Interviewer: The target is the diheme cytochrome c of Rhodospirillum rubrum, and the starting design is a 65-residue minibinder.

Target: MTHRLFLTLAAIGLGLGWTATARAGDDFIAPVSDPLTLRECGECHMAFAPGFLPARSWRAMMAGLANHFGQDASLAQGDRAAITATLEAGAADAPGGRRGLAAEFLSWVDPAGTPLRLTLNPAFLHEHRRVTPERLSARGVRSITACPACHRNAERGWFDDD

Starting design: MKKLTKEDVKIEGNKIYMKDDDGEFVQIPFFGYLPKDDPFYEWYMENFGPLYDETKKMFKKIINA

Computed backbone of the complex, before any changes:
């Protein structure tokens, strides 16, 4: 028996950490790091990772901030432009953005469509199919935007369950 | 591109279903059924009613396409 065979068995047998994080690559999405974007987009809910939507969706959202899902979230023109550029650079379809959770979300996006709600993405619907109103209420979740209530590391880009 | 089709979704009254990996329809609880006498009904409709409405509209479009 060689040391290589033992290391192979140990890696497989000790891969419990990998099985516990088997969705690590699928549950990660690069978070917002830009201070302006964090501050302005994180005022009412967490600042969502740019990789959840294609660039065209961010442009449409940022152009319509006067009615941001029924709320006036208008920004000064300079801030709006800077934040839009940040979101586009990290968007699901941006170069280098097609990895992990962003790739999964993008795989469900119609190239001709302009989705504005990540929570209507079929990937989101499927992953949350077992979450009940009772569980949401027990956690104090009152909006679809309260990801950290269940995903403790969501603001760091991790959407695995703890 | 992946796409939800008529074969993947179902609506029965107020209940919204999506097919799981095993091919069985699972009710989506965010967007699903609560009878009006459920103790969480008022809370749910206040907090998630718009999301339920939008999801139902999306599924109706898929079914009627």
């Amino acid at each position: 028996m060689t040391h290589r065979l033992f290391l192979t068995l140990a890696a497989i047998g000790l891969g419990l950490g990998w099985t516990a994080t088997a969705r690590a690559g699928d549950d990660f999405i690069a978070p917002v790091s830009d201070p302006l974007t964090l501050r302005e987009c994180g005022e009412c809910h967490m600042a969502f990772a740019p990789g959840f939507l294609p660039a065209r969706s961010w442009r449409a959202m940022m152009a319509g901030l006067a009615n941001h899902f029924g709320q006036d979230a208008s920004l000064a023109q300079g801030d709006r432009a800077a934040i839009t550029a940040t979101l586009e650079a990290g968007a699901a379809d941006a170069p280098g953005g097609r990895r992990g959770l962003a790739a999964e979300f993008l795989s469900w996006v119609d190239p001709a469509g302009t989705p504005l709600r990540l929570t209507l993405n079929p990937a989101f619907l499927h992953e949350h199919r077992r979450v009940t109103p009772e569980r949401l209420s027990a956690r104090g979740v009152r909006s679809i935007t309260a990801c950290p209530a269940c995903h403790r590391n969501a603001e760091r880009g991790w959407f695995d369950d703890d | 591109m992946k796409k939800l089709t008529k074969e993947d979704v179902k609506i029965e009254g107020n209940k919204i279903y999506m097919k799981d990996d095993d091919g069985e329809f699972v009710q989506i609880p965010f967007f699903g059924y609560l009878p009006k006498d459920d103790p969480f009904y008022e809370w749910y409709m206040e907090n998630f009613g718009p999301l339920y409405d939008e999801t139902k509209k999306m599924f109706k479009k898929i079914i009627n396409a």

How does the binder sit?

Designer: Its N-terminal loop lies against target W108 and its neighbors. Binder M18, F31 and F59 gather around target L125, and the loop carrying P29 and F30 meets the stretch from F124 to L136. The binder's first helix brings W43, F48 and L51 to a patch that includes target L136 and I144. Every structure and binding effect here is a computer prediction, not a measurement. Each mutant is compared with the parent sequence, the best design up to that point.

Interviewer: What does K2T do to the binder?

Designer: Predicted affinity decreases. K2, in the N-terminal loop, forms a salt bridge with target E104, lies against W108 and shares a backbone hydrogen bond with S107. The mutant has no reliable placement, but a short, neutral threonine could not keep that salt bridge, which may explain the drop.

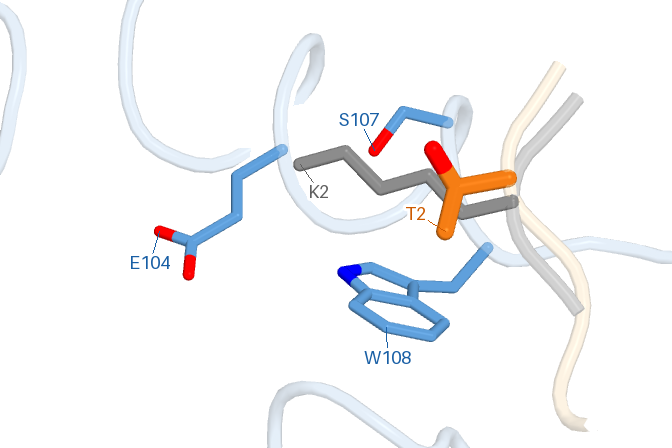
K2T near target E104, S107 and W108, with the old side chain gray, the new one orange and target residues blue. Here and below, any dashes link polar atoms that lie close in one sampled model; the description keeps to bonds found in a majority of the models.

Interviewer: And T55F, in the first helix?

Designer: It is predicted to diminish binding sharply. T55 only grazes target L120 and L125. Those leucines might seem to invite a larger hydrophobic group, yet the complex becomes uncertain. There may be no room for a ring.

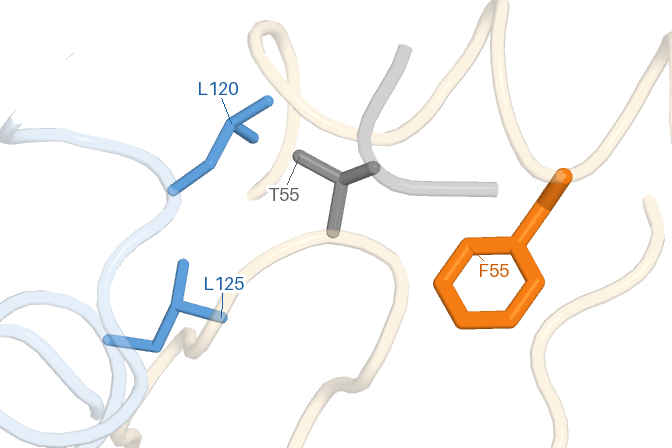
T55F laid onto the parent's pose, with target L120 and L125.

Interviewer: What about F48Y, in the same helix?

Designer: Predicted binding is greatly reduced. F48 rests against target L136, R142, S143 and I144, and with tyrosine no dependable arrangement emerges. The only addition is a hydroxyl, so I suspect it crowds the site or is buried without a hydrogen-bond partner.

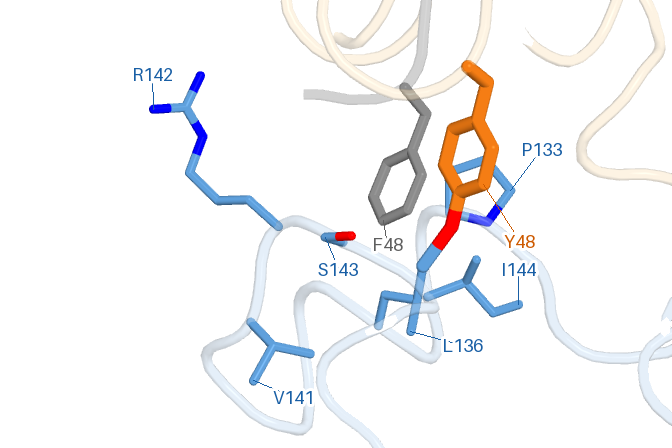
F48Y with target P133, L136 and V141 through I144.

Interviewer: How does P29F/F30P/L51D fare?

Designer: It is computed to be unfavorable. In the parent, loop residue P29 touches target R129 through V131, F30 sits among F124, H128, V131 and L136, and L51 meets I144. The mutant's position is unclear. Losing the ring at 30 or putting a charge beside I144 could hurt, but the swaps can't be judged separately.

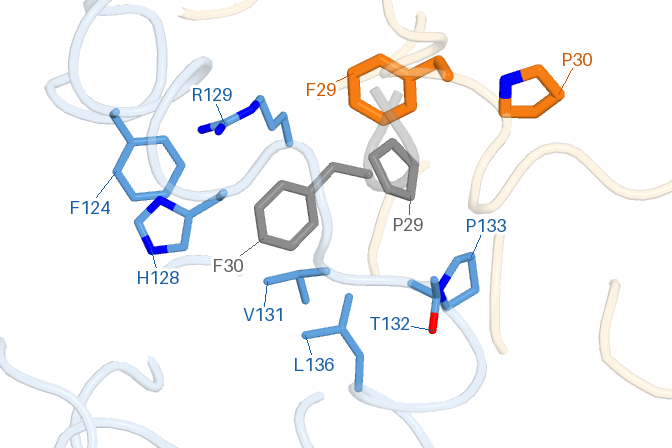
F30P and P29F overlaid on the parent's pose, with target residues including F124, H128, V131 and L136.

Interviewer: What happens with F40D?

Designer: Predicted affinity decreases, and the binder finds no clear seat. F40, in a loop before the first helix, covers target E134 and S137. Aspartate offers little nonpolar surface and may repel that glutamate.

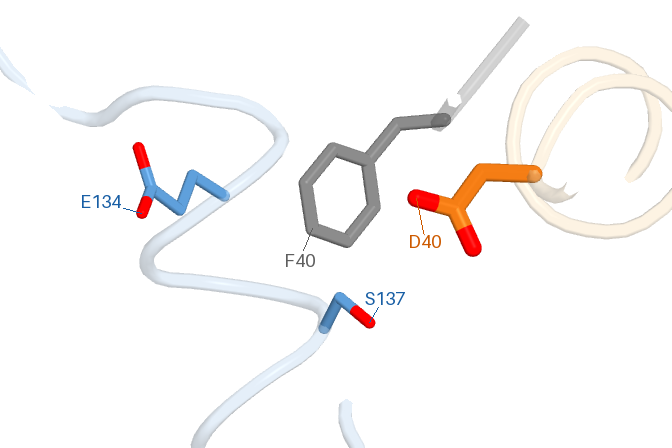
F40D superimposed on the parent's pose, beside target E134 and S137.

Interviewer: And L51G?

Designer: That is predicted to be strongly deleterious. L51 makes a hydrophobic contact with target I144. Glycine removes the side chain and tends to destabilize helices, and either effect could explain why the mutant can't be placed with confidence.

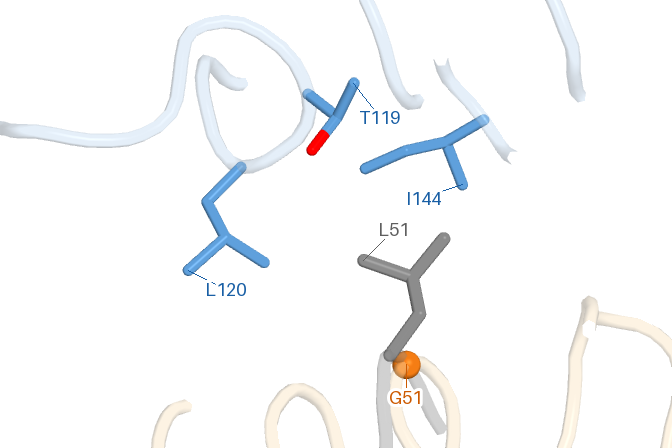
L51G laid onto the parent's pose, with target T119, L120 and I144.

Interviewer: What comes of D21T/F48Q/M58W?

Designer: Predicted affinity decreases steeply, with no trustworthy complex to inspect. Loop residue D21 just brushes target H126, and helical M58 is at the fringe of L120 and L125. Glutamine at 48 would bring a polar group to target L136 and I144, echoing the tyrosine, though a bulky tryptophan at 58 might also be responsible.

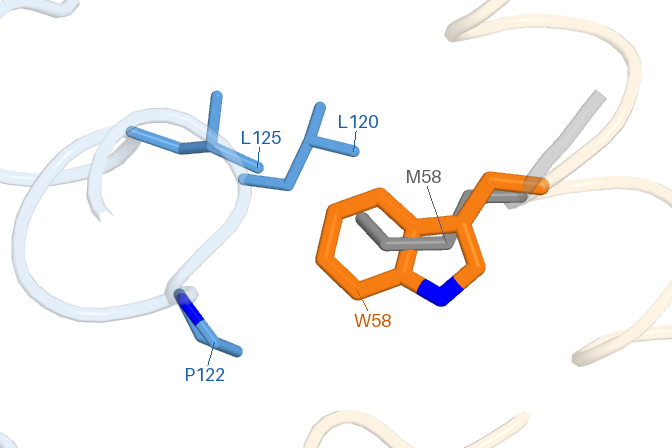
M58W overlaid on the parent's pose, with target L120, P122 and L125.

Interviewer: How about F31L/L51R/F59Y?

Designer: The combination is computed to be highly unfavorable, and its docking is unresolved. Binder F31 and F59 both lean on target L125. The swaps shrink one, add a hydroxyl to the other and put a charge where L51 meets target I144. Each could disturb hydrophobic packing, so I can't single one out.

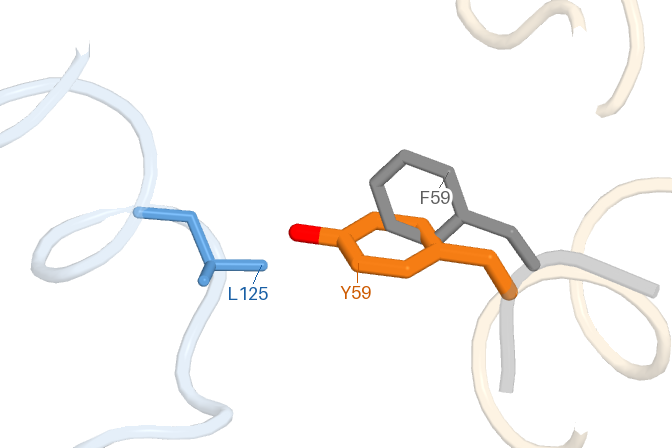
F59Y superimposed on the parent's pose, next to target L125.

Interviewer: What does P29K do?

Designer: It is predicted to boost binding, and this mutant becomes the parent sequence. Proline touches target R129, R130 and V131. Lysine lies along R129, R130 and T132 and makes a backbone hydrogen bond with R129. Binder F30 gains a backbone bond to V131 and D20 a salt bridge to R129, while W43 moves from P133 and L136 toward R142. A positive charge beside arginines is an unlikely attraction, so the benefit probably comes from the backbone: replacing proline frees the loop and restores an amide hydrogen.

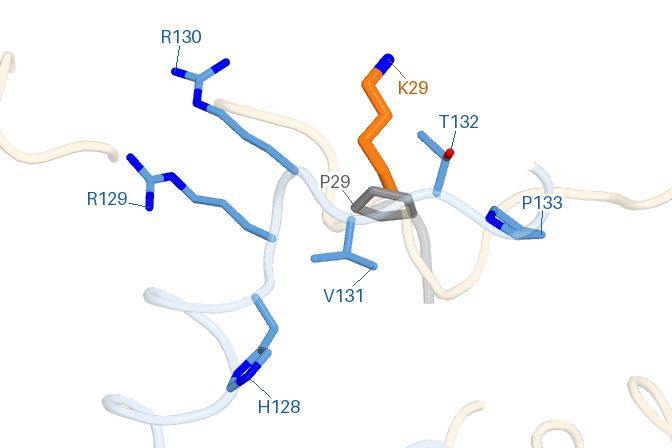
P29K with target H128 through P133.

Interviewer: And M1H/Q27W/F30L on that background?

Designer: Predicted binding is essentially unchanged, so the parent stays. At the N-terminus, histidine touches target V109, D110 and P111 just as methionine does. Strand residue 27 hardly reaches R129 either way. L30 loses touch with target L125 but keeps H128, V131, I144 and the backbone bond, so leucine seems adequate in this company.

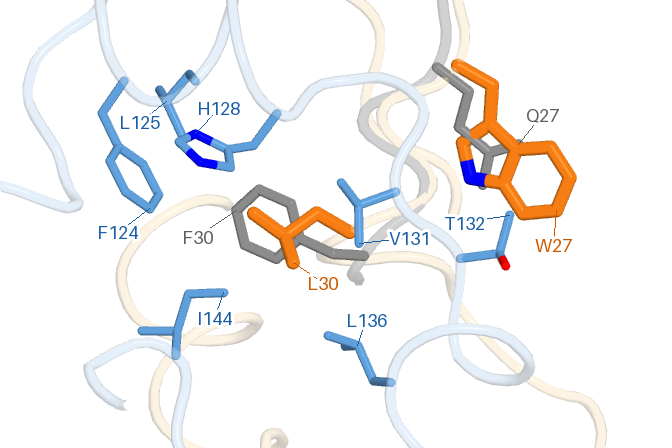
F30L and Q27W with target residues including L125, H128, V131 and I144.

Interviewer: What about F48M?

Designer: Predicted affinity increases, and the swap is carried forward. Methionine keeps target S143 and I144 but gives up L136, while binder F31 loses L125. Those contacts don't explain a gain. Perhaps a flexible, nonpolar chain fits more comfortably than a ring, without the polarity that tyrosine or glutamine brings.

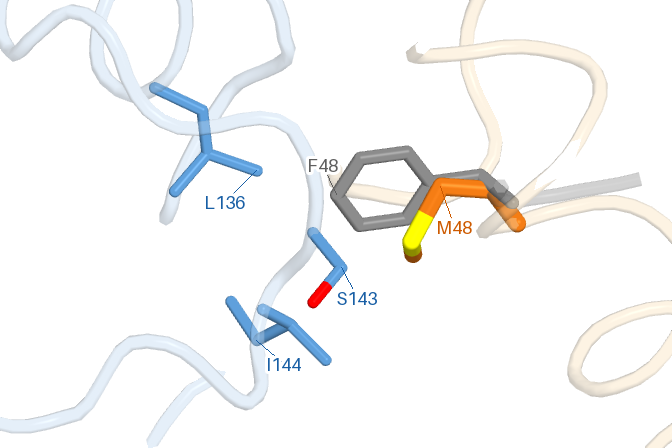
F48M with target L136, S143 and I144.

Interviewer: How does K29Y/F30V/L34G turn out?

Designer: Predicted binding is severely reduced, and no convincing pose remains. All these positions lie in the binder loop that hydrogen-bonds to target R129 and V131. Valine may be too short to reach I144 as F30 does, and glycine removes the side chain with which L34 meets P133. The tyrosine's share is unknown.

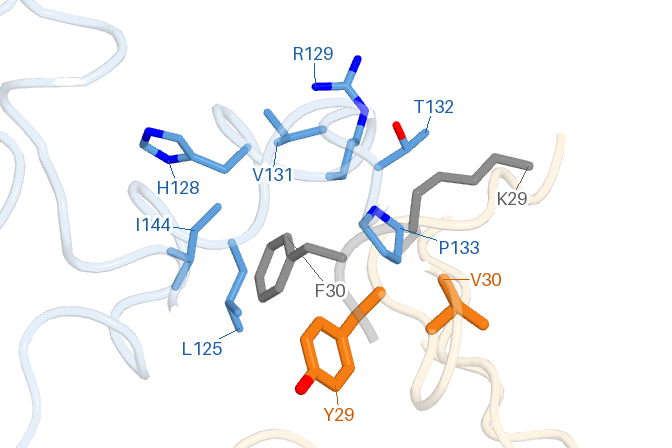
F30V and K29Y laid onto the parent's pose, with target residues including H128, R129, V131 and I144.

Interviewer: And I28M?

Designer: It is predicted to be neutral and isn't kept. Either side chain at this loop position lies against target L125 and R129. Binder F31 regains L125, while K29 loses its backbone bond to R129 and its contact with R130. The changes may roughly cancel.

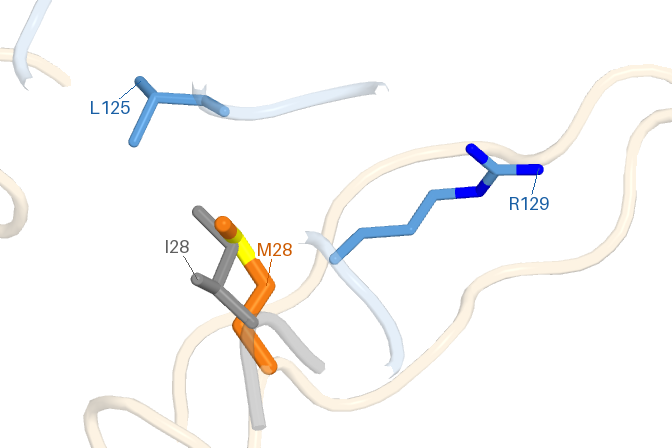
I28M with target L125 and R129.

Interviewer: What is the result for I28N/L34F/E54Q?

Designer: It is predicted to be very deleterious. N28 trades hydrophobic contact with target L125 for a hydrogen bond to its backbone, and F34 meets P133 as leucine does. In the helix, Q54 replaces a salt bridge to target R117 with a neutral hydrogen bond. Binder F30 gains L136 but loses R129, and M48 loses S143. The new hydrogen bonds may be poor compensation for nonpolar packing and charge pairing, though no swap is isolated.

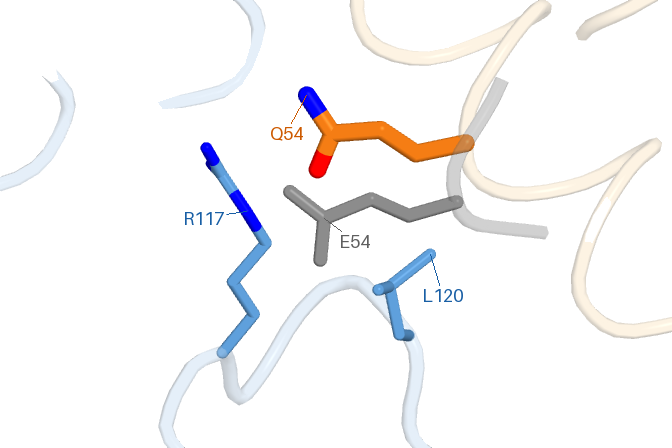
E54Q with target R117 and L120.

Interviewer: What about F30H/F40L/E54P?

Designer: Predicted affinity decreases markedly, leaving the binder's placement in doubt. Histidine makes position 30 more polar beside target V131 and I144, and leucine replaces the ring against S137. Proline at 54 removes the charge that pairs with R117 and probably distorts the helix. Any of them could contribute.

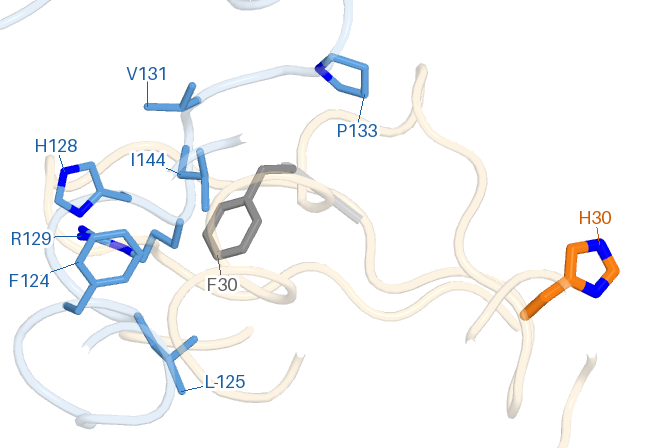
F30H overlaid on the parent's pose, with target residues including H128, V131 and I144.

Interviewer: And F40L/W43L/P50E?

Designer: Predicted binding is improved, making this the new parent sequence. L40 keeps target S137 and adds G140 and V141, and L43 touches R142 as tryptophan does. P50 scarcely reaches target R117, whereas E50 forms a salt bridge with it, and E54 gives up its own. Glutamate may also suit the helix better than proline. The credit is shared, but F40L appears in the previous mutant too, so it is evidently tolerable with the right partners.

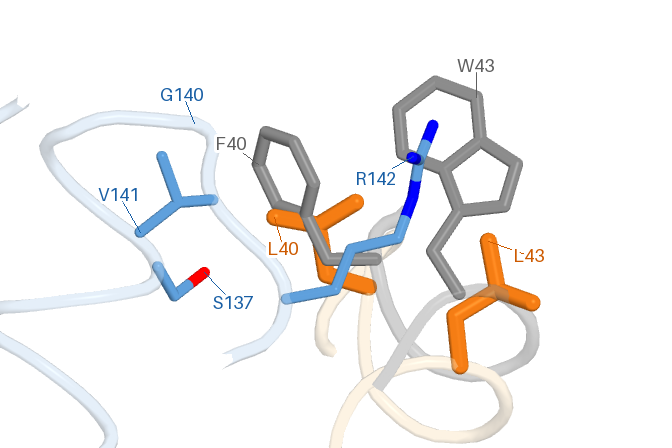
W43L and F40L with target S137, G140, V141 and R142.

Interviewer: What does F30W/G32N/D38E do?

Designer: It is computed to be favorable, and all three loop swaps are kept. F30 contacts target H128 and I144 and bonds to the backbone of V131. W30 spreads across F124, L125, V131 and I144 and hydrogen-bonds to the backbone of H128. E38 exchanges aspartate's hydrogen bond to S137 for a salt bridge with R142, while position 32 still only skims P133. The binder also shifts: its Y33 settles onto target P133, L136 and S137, and K29 loses its backbone bond to R129. Broader aromatic packing and the new charge pair are plausible causes, but I can't separate them.

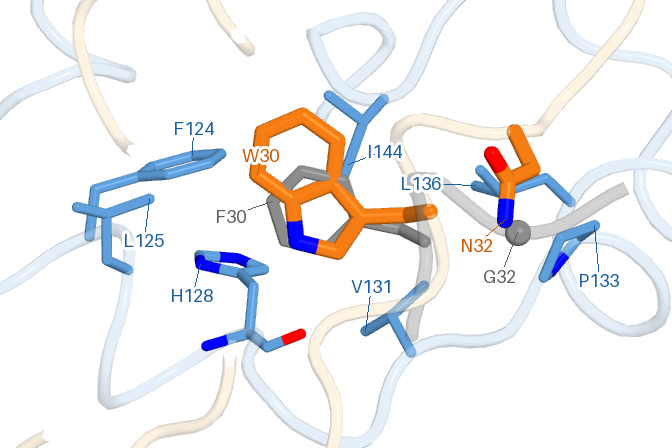
F30W and G32N with target F124, L125, H128, V131, P133, L136 and I144.

Interviewer: And L43Y?

Designer: It is predicted to diminish binding greatly, so leucine stays. After the shift, binder L43 lies against target G70 and Q71. Tyrosine keeps only Q71, and neighboring N47 loses both its packing and its hydrogen bond with target F69. The ring may hold the helix away from that loop. The earlier tryptophan faces a different part of the target, so this limit may be specific to the new pose.

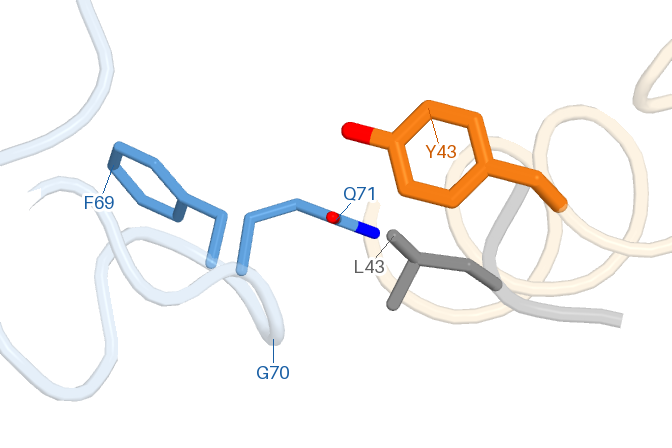
L43Y with target F69, G70 and Q71.

Interviewer: Which design is best overall?

Designer: The one carrying P29K/F30W/G32N/D38E/F40L/W43L/F48M/P50E. Its predicted binding is greatly improved over the start, and its interface is modelled with confidence.

Final design: MKKLTKEDVKIEGNKIYMKDDDGEFVQIKWFNYLPKDEPLYELYMENMGELYDETKKMFKKIINA

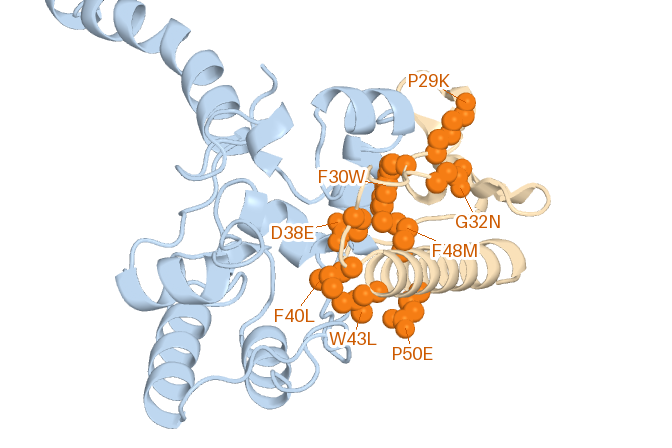
The whole final complex, with the target pale blue, the binder pale orange and side chains that differ from the start as orange spheres.

Interviewer: So what does this target want from a binder?

Designer: The predictions favor a hydrophobic center ringed by charge pairs. Binder position 30 suits a large, mostly nonpolar side chain, with tryptophan covering target F124, L125, V131 and I144, and Y33 covering the patch around P133 and L136. Leucine suits 51, ending up against target T119 and L120, and a modest side chain suits 55, beside L125. At the edges, binder K2 pairs with target E104, while D20, E38 and E50 pair with R130, R142 and R117. A compact leucine at 43 appears to let N47 reach target F69.

The predictions also favor lysine over proline at 29 and methionine at 48, although both gains come before the shift and neither residue is a main contact afterward. They argue against threonine at 2, aspartate at 40, glycine at 51 and phenylalanine at 55, and against tyrosine at 48 or, in the final pose, at 43. Polar groups at 30, 48 or 51 and the loss of glutamate at 54 also deserve caution, though much of that evidence comes from combined swaps.